# Designing a minibinder against a wheat LEA-2 protein

The target is a late embryogenesis abundant protein with an LEA-2 subgroup domain, from wheat (Triticum), or possibly one domain of it.

Target sequence: MWAPITATFLIYWLIYRPDRFHPRTDSAVLATFHITNDSLRYDLAVDLSFRNTQRVSILYLDVAASMYYNGTRLGPTDDALPSFRQGPKNTIVLHPAFNGVVTVDSGVVAELERERAAGTVHLRVTVSLTLMYKVLFIKDIFFYKYDCWLWFPPPSNSTPVLFYGDGTKCWRI

Starting minibinder: SLEEIKEVLKSIKKEIKYYISIEKLEDILKKKIEAVEAYPRSKNRYFVAIYYKDGDDKYTDVIRISKKSYEKLKKAIEKEQ

Predicted starting complex, target first:
Amino acid sequence: MWAPITATFLIYWLIYRPDRFHPRTDSAVLATFHITNDSLRYDLAVDLSFRNTQRVSILYLDVAASMYYNGTRLGPTDDALPSFRQGPKNTIVLHPAFNGVVTVDSGVVAELERERAAGTVHLRVTVSLTLMYKVLFIKDIFFYKYDCWLWFPPPSNSTPVLFYGDGTKCWRI
Amino acid sequence: SLEEIKEVLKSIKKEIKYYISIEKLEDILKKKIEAVEAYPRSKNRYFVAIYYKDGDDKYTDVIRISKKSYEKLKKAIEKEQ
């Protein structure tokens, strides 16, 4: 009697171990990132990969990504990413992109000046996931949020810069 | 046909280069493509999902496209079926 129950808990624990499931930043390109008259112009494209190492399919019910600099959200959440089914041992690659102009305060201006002088600009992309796992008779829905940290040389007006931490793990919040 | 779907994808590569590099798209199109799906989402957003294999690994790339490109791709996909 207890052997099937113990096996069920072990299987459940193995499937729903969130620290084994994490997005990775495969690549990113920062084309524009500068401030003029307290307006920050940004243009970022990111490739995020999601590997299912489990033996069951994962249904992504909702996927959203948001871009931040120095704690300030730089644009609308990209909640328009599709829902999809990820089979076992499959890698899904999503291509969120962020461009626009946002008014920033003096703290953001000062931080960008400091990072330009230091030679490295740090950005954060937050990924929110609503996942459904179906194992036999059980359906469970989980909400996960991850921070993907990105670093770039300061971009010039004419030359996009590349992120050199490809394959870097995003961290669960 | 699959070749018709590939030609539509090649025809829109400049439109989607903001999301995926042209070189990366060309590399994907050389792989063993298992399926291509196109779907609409809210706020007039459209996507293509390309299911392919690279060796023993399975991949799915999901790329944002325009409404015009979605309709062309949907027609090509429907002919495949």
């Amino acid at each position: 009697m207890w052997a099937p129950i113990t096996a069920t808990f072990l299987i459940y624990w193995l499937i729903y171990r969130p620290d084994r499931f994490h997005p990775r930043t495969d690549s990113a390109v920062l084309a524009t990132f500068h401030i003029t008259n307290d307006s920050l112009r940004y243009d970022l494209a990111v490739d995020l990969s999601f590997r299912n190492t489990q033996r069951v399919s994962i249904l992504y019910l909702d996927v959203a990504a948001s871009m931040y600099y120095n704690g300030t959200r730089l644009g609308p959440t990209d909640d328009a990413l599709p829902s999809f089914r990820q089979g076992p041992k499959n890698t899904i690659v999503l291509h969120p992109a962020f461009n626009g102009v946002v008014t920033v305060d003096s703290g953001v201006v000062a931080e960008l000046e400091r990072e330009r002088a230091a030679g490295t600009v740090h950005l954060r992309v937050t990924v929110s996931l609503t996942l459904m796992y179906k194992v036999l008779f059980i359906k469970d829905i989980f909400f996960y949020k991850y921070d993907c940290w990105l670093w770039f040389p300061p971009p010039s007006n004419s030359t996009p810069v590349l992120f050199y931490g490809d394959g870097t793990k995003c961290w669960r919040i | 046909s699959l070749e018709e779907i590939k030609e539509v994808l090649k025809s829109i590569k400049k439109e989607i280069k903001y999301y995926i590099s042209i070189e990366k798209l060309e590399d994907i199109l050389k792989k063993k493509i298992e399926a291509v799906e196109a779907y609409p989402r809210s706020k007039n957003r459209y996507f293509v999902a390309i299911y392919y294999k690279d060796g023993d690994d399975k991949y799915t790339d999901v790329i944002r496209i325009s409404k015009k490109s979605y309709e062309k791709l949907k027609k090509a996909i429907e002919k495949e079926q």

Nothing here is measured in a lab: every structure is computed, and every effect is judged from a predicted interface.

## The third strand and its surroundings

The first mutant combines Lys43Glu, Phe47Glu and Asp61Tyr, and is predicted to destabilize the complex severely. In the starting design, the binder's Phe47, on its second strand, rests against the target's Ala80, Leu81 and Pro82. Asp61, on the third strand, touches the target's Val93 and hydrogen bonds to His95, while the loop residue Lys43 only grazes the target's Asp79. The mutant cannot be placed reliably, so its contacts are unknown. A charge facing a nonpolar patch and a lost hydrogen bond are both plausible costs.

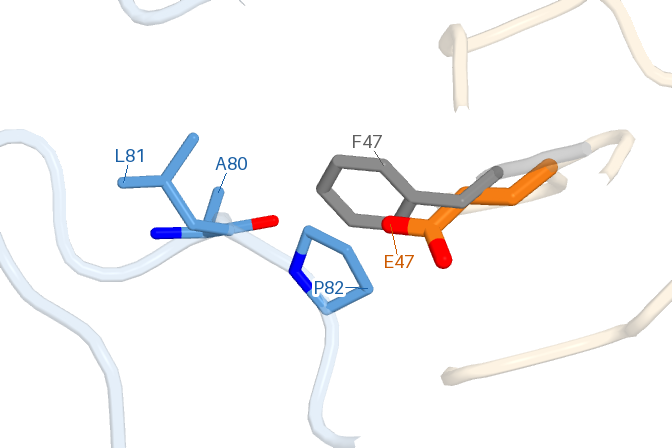
Phe47Glu beside the target's Ala80, Leu81 and Pro82, with the old side chain in gray, the new one in orange and target residues in blue. Here and below, any dashes link polar atoms that lie close in one sampled model; only those that persist from model to model count as bonds in the text.

Tyr39His, Tyr59Lys and Asp61Phe together come out far behind in the prediction, again with no trustworthy placement. Originally, Tyr39 on the first strand skims the target's Pro82 and Ser83, and Tyr59 on the third lies against Thr91. Phenylalanine cannot reproduce Asp61's hydrogen bond to the target's His95, though either tyrosine replacement could also be responsible.

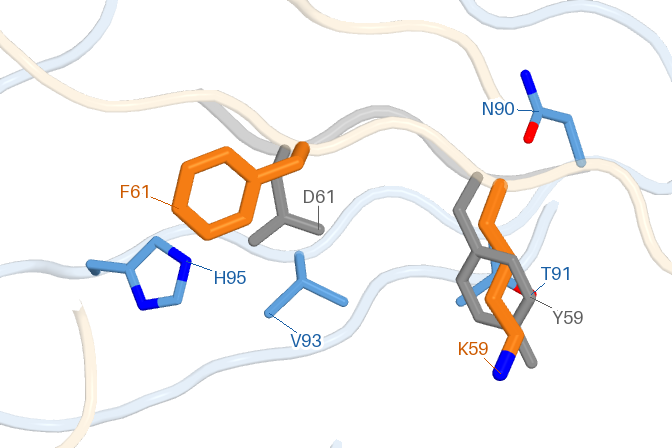
Asp61Phe and Tyr59Lys with the target's Asn90, Thr91, Val93 and His95.

For Arg41Asp with Thr60Met, the predicted effect is negative. Arg41, on the first strand, hydrogen bonds to the target's Ser83, including its backbone, whereas the short aspartate only brushes Ala80. On the third strand, Met60 keeps threonine's backbone bonds to the target's Thr91 and Val93 and its contact with Ile92. It also reaches Phe84, but gives up the hydrogen bond to Asn90, and the binder's Phe47 loses touch with Leu81. The added nonpolar contact seems not to repay these losses.

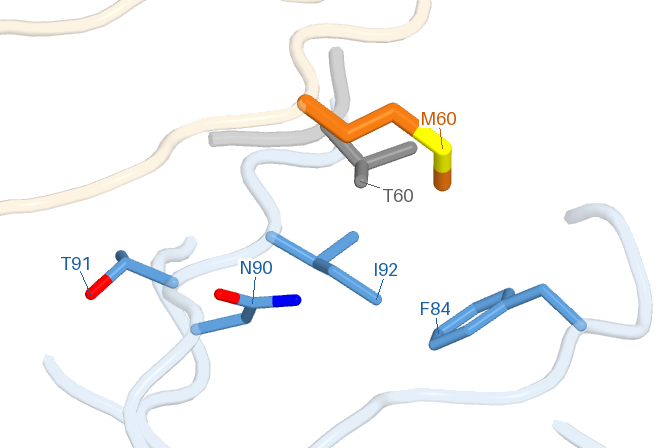
Thr60Met among the target's Phe84, Asn90, Thr91 and Ile92.

## The entrance to the second helix

The pair Tyr18Asn and Tyr19Pro is predicted to boost binding, and this mutant becomes the current lead. Tyr18, in the loop before the second helix, had rested on the target's Ala97 and Asn99. Asn18 instead hydrogen bonds to Ser27 and touches Val29. Tyr19 had hardly reached the target's Asp47 and His95, while Pro19 settles against Val29 and Leu162.

The neighbors shift too. The binder's Lys17 gains a salt bridge to the target's Asp43, and Ile20 moves from His95 to Ser27 and Tyr164. Lys24 loses its salt bridge to the target's Asp47, and Arg41 its bond to the Ser83 backbone. Asparagine often caps a helix and proline suits a first turn, so the pair may help seat the helix on this new patch.

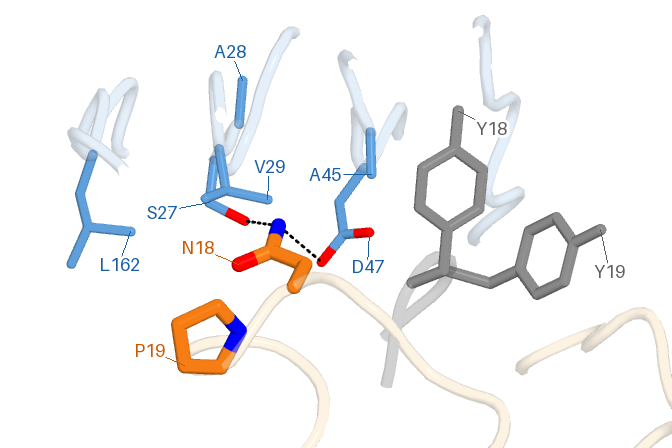
Tyr18Asn and Tyr19Pro near the target's Ser27, Val29, Asp47 and Leu162, with the old binder laid onto the new pose.

## Along the paired strands and beside them

Adding Ile20Leu, Lys58Thr and Asp61Glu is predicted to stabilize the complex, so all three enter the current lead. Leu20 touches the same target residues as isoleucine, Ser27 and Tyr164, and Glu61 preserves aspartate's contacts with Val93 and His95. The clearest change is at position 58 on the third strand. Lysine paired only with the backbone of the target's Thr91, but threonine also pairs with Lys89 and hydrogen bonds to Asn90. The binder's Thr60 picks up a bond to Asn90 as well, while Ile63 leaves His95. Longer strand pairing is a likely explanation, although no replacement is tested alone.

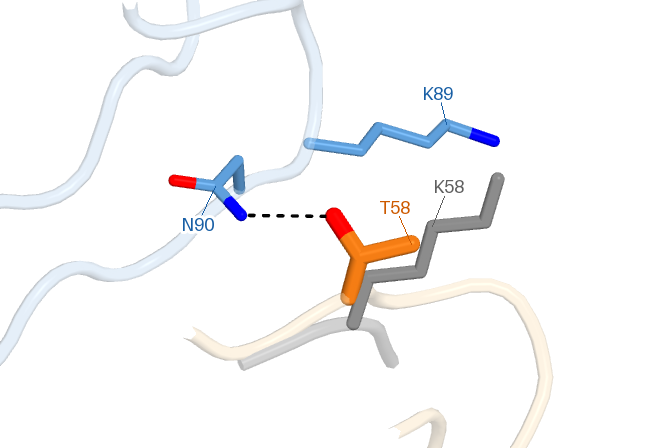
Lys58Thr next to the target's Lys89 and Asn90.

A mutant carrying Asp27Lys, Arg41Lys and Tyr51Glu falls behind the current lead in the prediction. The binder's positions 27, on the second helix, and 51, on the second strand, make no lasting target contact before or after. Arg41 now leans on the target's Pro82, and lysine trades that for contact with Ala80 and a hydrogen bond to Ser83. The binder's Thr60 loses contact with Ile92. These modest changes do not clearly explain the result.

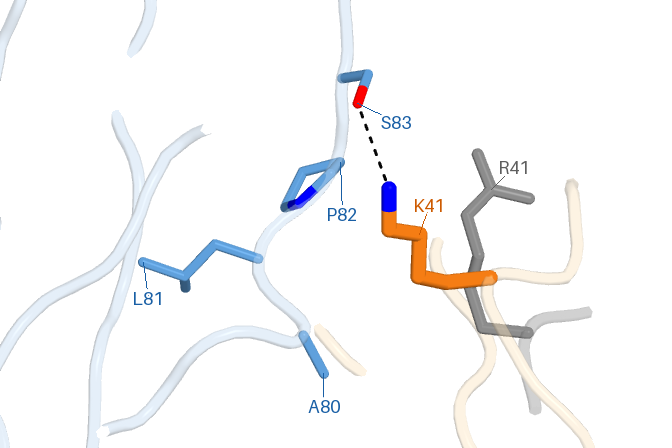
Arg41Lys alongside the target's Ala80, Leu81, Pro82 and Ser83.

Arg41Trp, Thr58His and Val62Met are together predicted to diminish binding. Tryptophan spreads beyond the target's Pro82 to Leu81 and Ser83, and the binder's Arg45 gains a salt bridge to Asp79. On the third strand, where Val62's side chain touched only the target's Leu94, methionine adds Pro82, Phe84 and Ile92. His58, however, retains only the backbone pairing with Thr91, dropping threonine's bonds to Lys89 and Asn90. The shortened pairing may outweigh the extra packing.

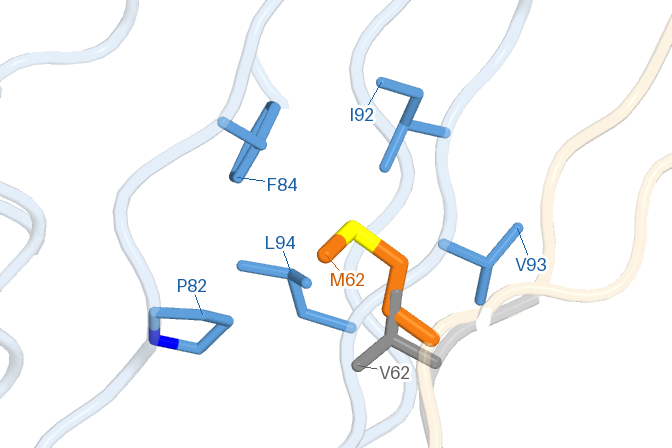
Val62Met among the target's Pro82, Phe84, Ile92, Val93 and Leu94.

## The flanks of the interface

With Asn18Ile and Arg41Phe, the predicted effect is negative. Ile18 still touches the target's Val29 and adds Ala45 and Val46, but cannot hydrogen bond to Ser27, which the binder's Leu20 also leaves. Phe41 covers the target's Ala80 and Leu81 as well as Pro82. More nonpolar contact is not enough here, perhaps because the helix entrance needs its polar anchor.

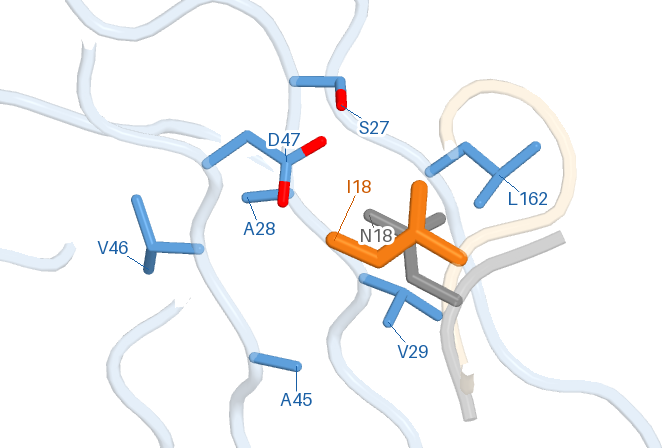
Asn18Ile near the target's Ser27, Val29, Ala45 and Val46.

The combination of Ser21Pro, Arg45Glu and Glu61Tyr is predicted to destabilize the complex sharply. In the current lead, Ser21 on the second helix hydrogen bonds to the target's Asp47, Glu61 bonds to His95, and Arg45 on the second strand lightly touches Asp79 and Ala80. No dependable model of the mutant complex emerges. Proline lacks serine's hydroxyl, and Glu45 could be repelled by the target's Asp79. This is also the third mutant with an aromatic residue at 61 to lose its placement, always alongside other replacements.

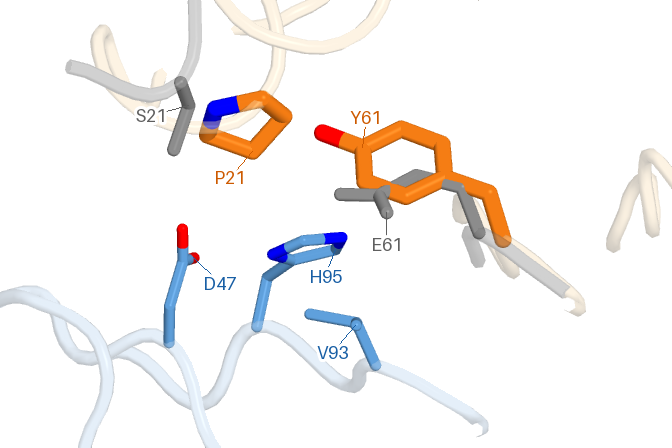
Glu61Tyr and Ser21Pro with the target's Asp47, Val93 and His95.

## Around the target's Pro82 and Thr91

Leu2Met, Asp27Lys and Val62Ile come out ahead in the prediction and are carried into the current lead. The first two lie on the binder's helices, with no persistent target contact in either form. Ile62 keeps valine's backbone pairing with the target's Val93 and its contact with Leu94, then adds Pro82, Ile92 and a backbone hydrogen bond to His95. Elsewhere, the binder's Lys17 gains contact with the target's Ala45, and Glu61 comes near the like-charged Asp47. Isoleucine is the likeliest contributor, since it fills more nonpolar space while keeping the branched shape that suits a strand.

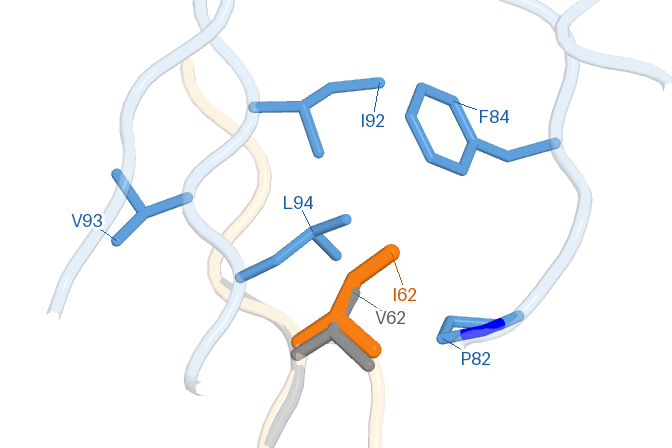
Val62Ile among the target's Pro82, Phe84, Ile92, Val93 and Leu94.

Pairing Glu23Lys with Arg41Lys is predicted to diminish binding. Position 23, on the second helix, has no stable target contact with either side chain. Arg41 only skims the target's Pro82 and Ser83 in the current lead, and lysine loses even that. The binder's Glu61 is no longer close to the target's Asp47, which should if anything help, so the contacts offer little explanation.

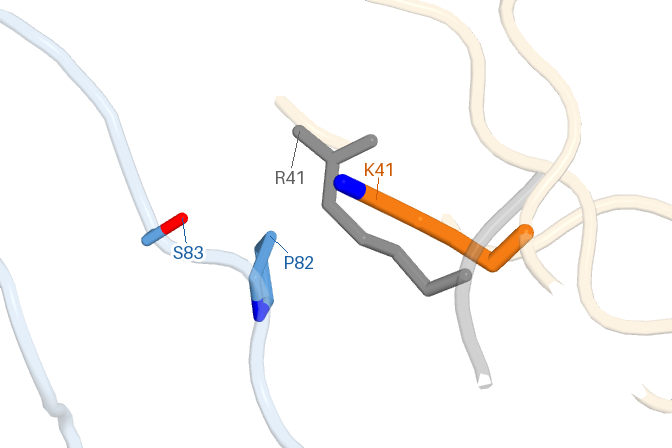
Arg41Lys beside the target's Pro82 and Ser83.

The predicted effect of Tyr39Lys and Tyr59Lys is strongly negative. Lys39 gives up tyrosine's faint contact with the target's Pro82. Tyr59 had lain against Thr91, whereas lysine only grazes Asn90 and Thr91, and the neighboring Thr58 loses its backbone pairing with the target's Lys89. The rings may support the binder's sheet and hold its edge in place. Both mutants that replace these tyrosines fare much worse, but neither separates the two.

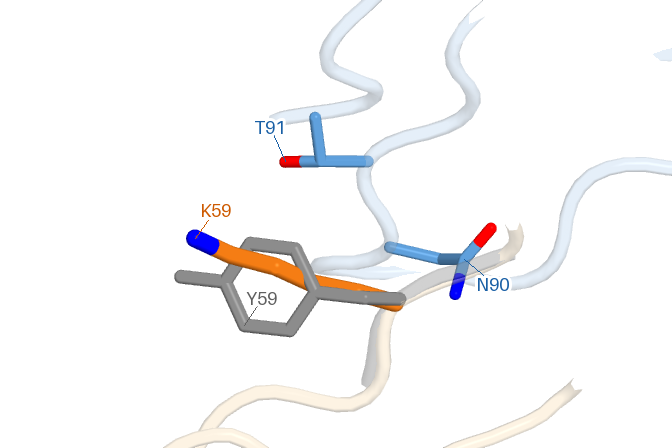
Tyr59Lys next to the target's Asn90 and Thr91.

## The second helix against the target's sheet

Ser21Gln, Glu23Lys and Arg41Lys together land far behind in the prediction. The longer Gln21 rests on the target's His95 instead of hydrogen bonding to Asp47. Nearby, the binder's Lys17 loses the target's Ala45, Pro19 loses Val29 and Leu20 loses Tyr164, suggesting a poorly seated helix. Lys23 still makes no lasting contact, and a hydrogen bond from Lys41 to the target's Ser83 does not compensate.

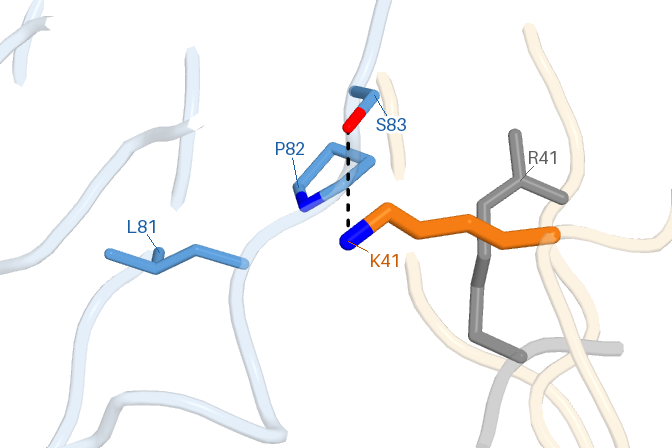
Arg41Lys with the target's Leu81, Pro82 and Ser83.

Ser21Gln and Arg41Lys without the replacement at 23 are also predicted to destabilize the complex, though less severely. Gln21 again swaps the target's Asp47 for His95, and Lys41 leans on Pro82. The binder's Lys17 loses Ala45 and Glu61 moves away from Asp47, but Pro19 and Leu20 hold their contacts. Comparing the two mutants suggests that Glu23Lys carries its own cost, perhaps through the helix's charge or position.

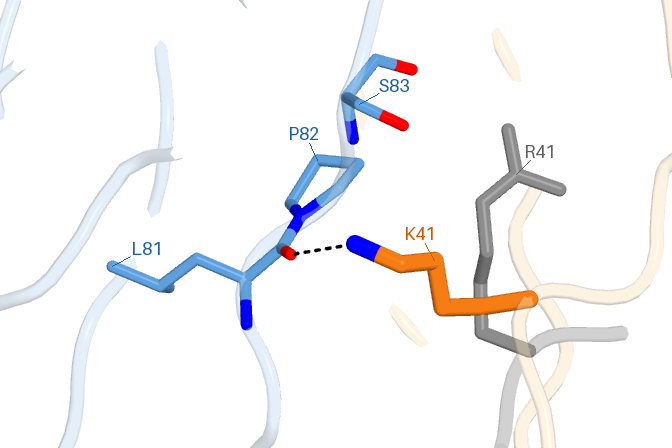
Arg41Lys near the target's Leu81, Pro82 and Ser83.

Asn18Asp with Leu20Phe is predicted to diminish binding greatly. Asp18 loses the hydrogen bond to the target's Ser27 and only brushes Val29 and Ala45. Phe20 keeps Tyr164 but leaves Ser27 for Val29 and Leu162. Meanwhile the binder's Pro19 loses Leu162, and Lys17 loses both Ala45 and its salt bridge to Asp43. The ring may crowd out the proline, and a new negative charge may be unwelcome on this acidic face.

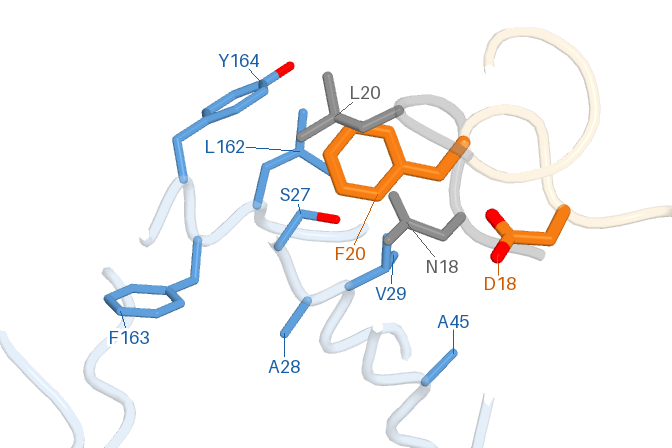
Leu20Phe and Asn18Asp among the target's Ser27, Val29, Ala45, Leu162 and Tyr164.

For Asn18Gln and Ser21Thr, the predicted effect is again strongly negative. Each adds just one carbon, yet both hydrogen bonds disappear: Gln18 touches the target's Ala45 instead of Ser27 and Val29, and Thr21 touches His95 instead of Asp47. The binder's Lys17 loses Asp43 and Ala45, and Pro19 loses Val29. A new bond from Thr58 to the backbone of the target's Lys89 does not make up for this. The helix entrance appears to need exact side-chain size as well as polarity.

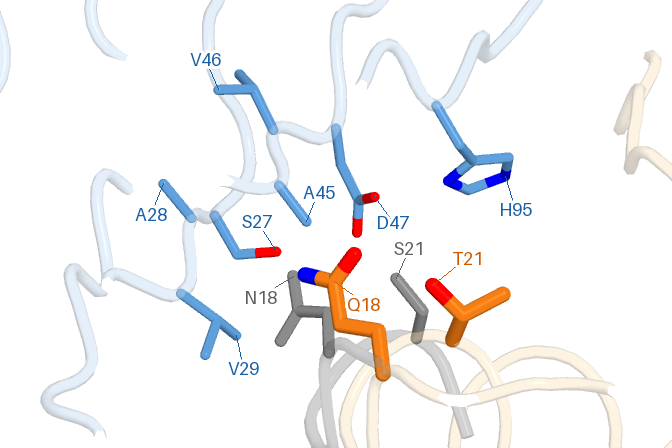
Asn18Gln and Ser21Thr near the target's Ser27, Val29, Ala45, Asp47 and His95.

## What this target wants from a binder

The best design overall carries Leu2Met, Tyr18Asn, Tyr19Pro, Ile20Leu, Asp27Lys, Lys58Thr, Asp61Glu and Val62Ile. It comes out far ahead of the start in the prediction, with a confidently modelled interface.

Final sequence: SMEEIKEVLKSIKKEIKNPLSIEKLEKILKKKIEAVEAYPRSKNRYFVAIYYKDGDDTYTEIIRISKKSYEKLKKAIEKEQ

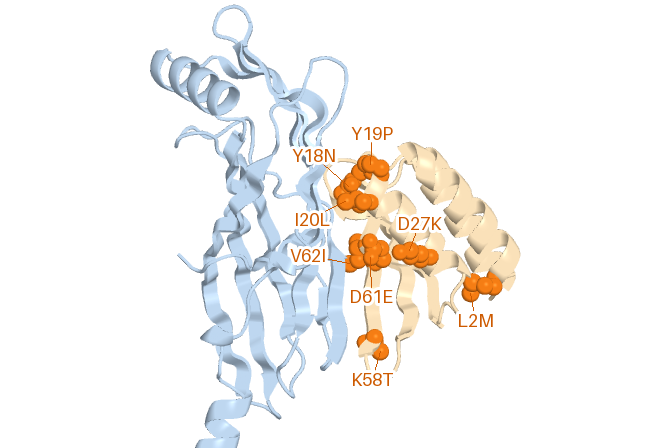
The whole final complex, with the target in pale blue, the binder in pale orange and side chains that differ from the start as orange spheres.

The predictions favor a binder strand, positions 58 to 62, paired with the target's stretch from Lys89 to His95. Threonines at 58 and 60 hydrogen bond to the target's Asn90, Tyr59 covers Thr91, and an acidic residue at 61 bonds to His95. A branched nonpolar residue at 62, preferably isoleucine, fits against Pro82, Ile92 and Leu94. Alongside, the binder's Phe47 and Arg45 rest on the target's Pro82 and Ala80, and Asp57 forms a salt bridge with the target's Arg51.

At the second helix, they favor small polar anchors around compact nonpolar residues. Asn18 bonds to the target's Ser27 and Ser21 to Asp47, while Pro19 and Leu20 cover Val29, Leu162 and Tyr164. The flanking Lys17 and Lys24 meet the target's Asp43 and Asp26.

Because replacements always come in groups, the cautions are inferences. The predictions disfavor aromatics at 61, larger residues at 20 or 21, and replacing Asn18, the tyrosines at 39 and 59, or Glu23. No mutant that replaces Arg41 comes out ahead, despite its slight final contact. Above all, they disfavor extra nonpolar contact bought at the cost of the hydrogen bonds along the strand and at the helix entrance.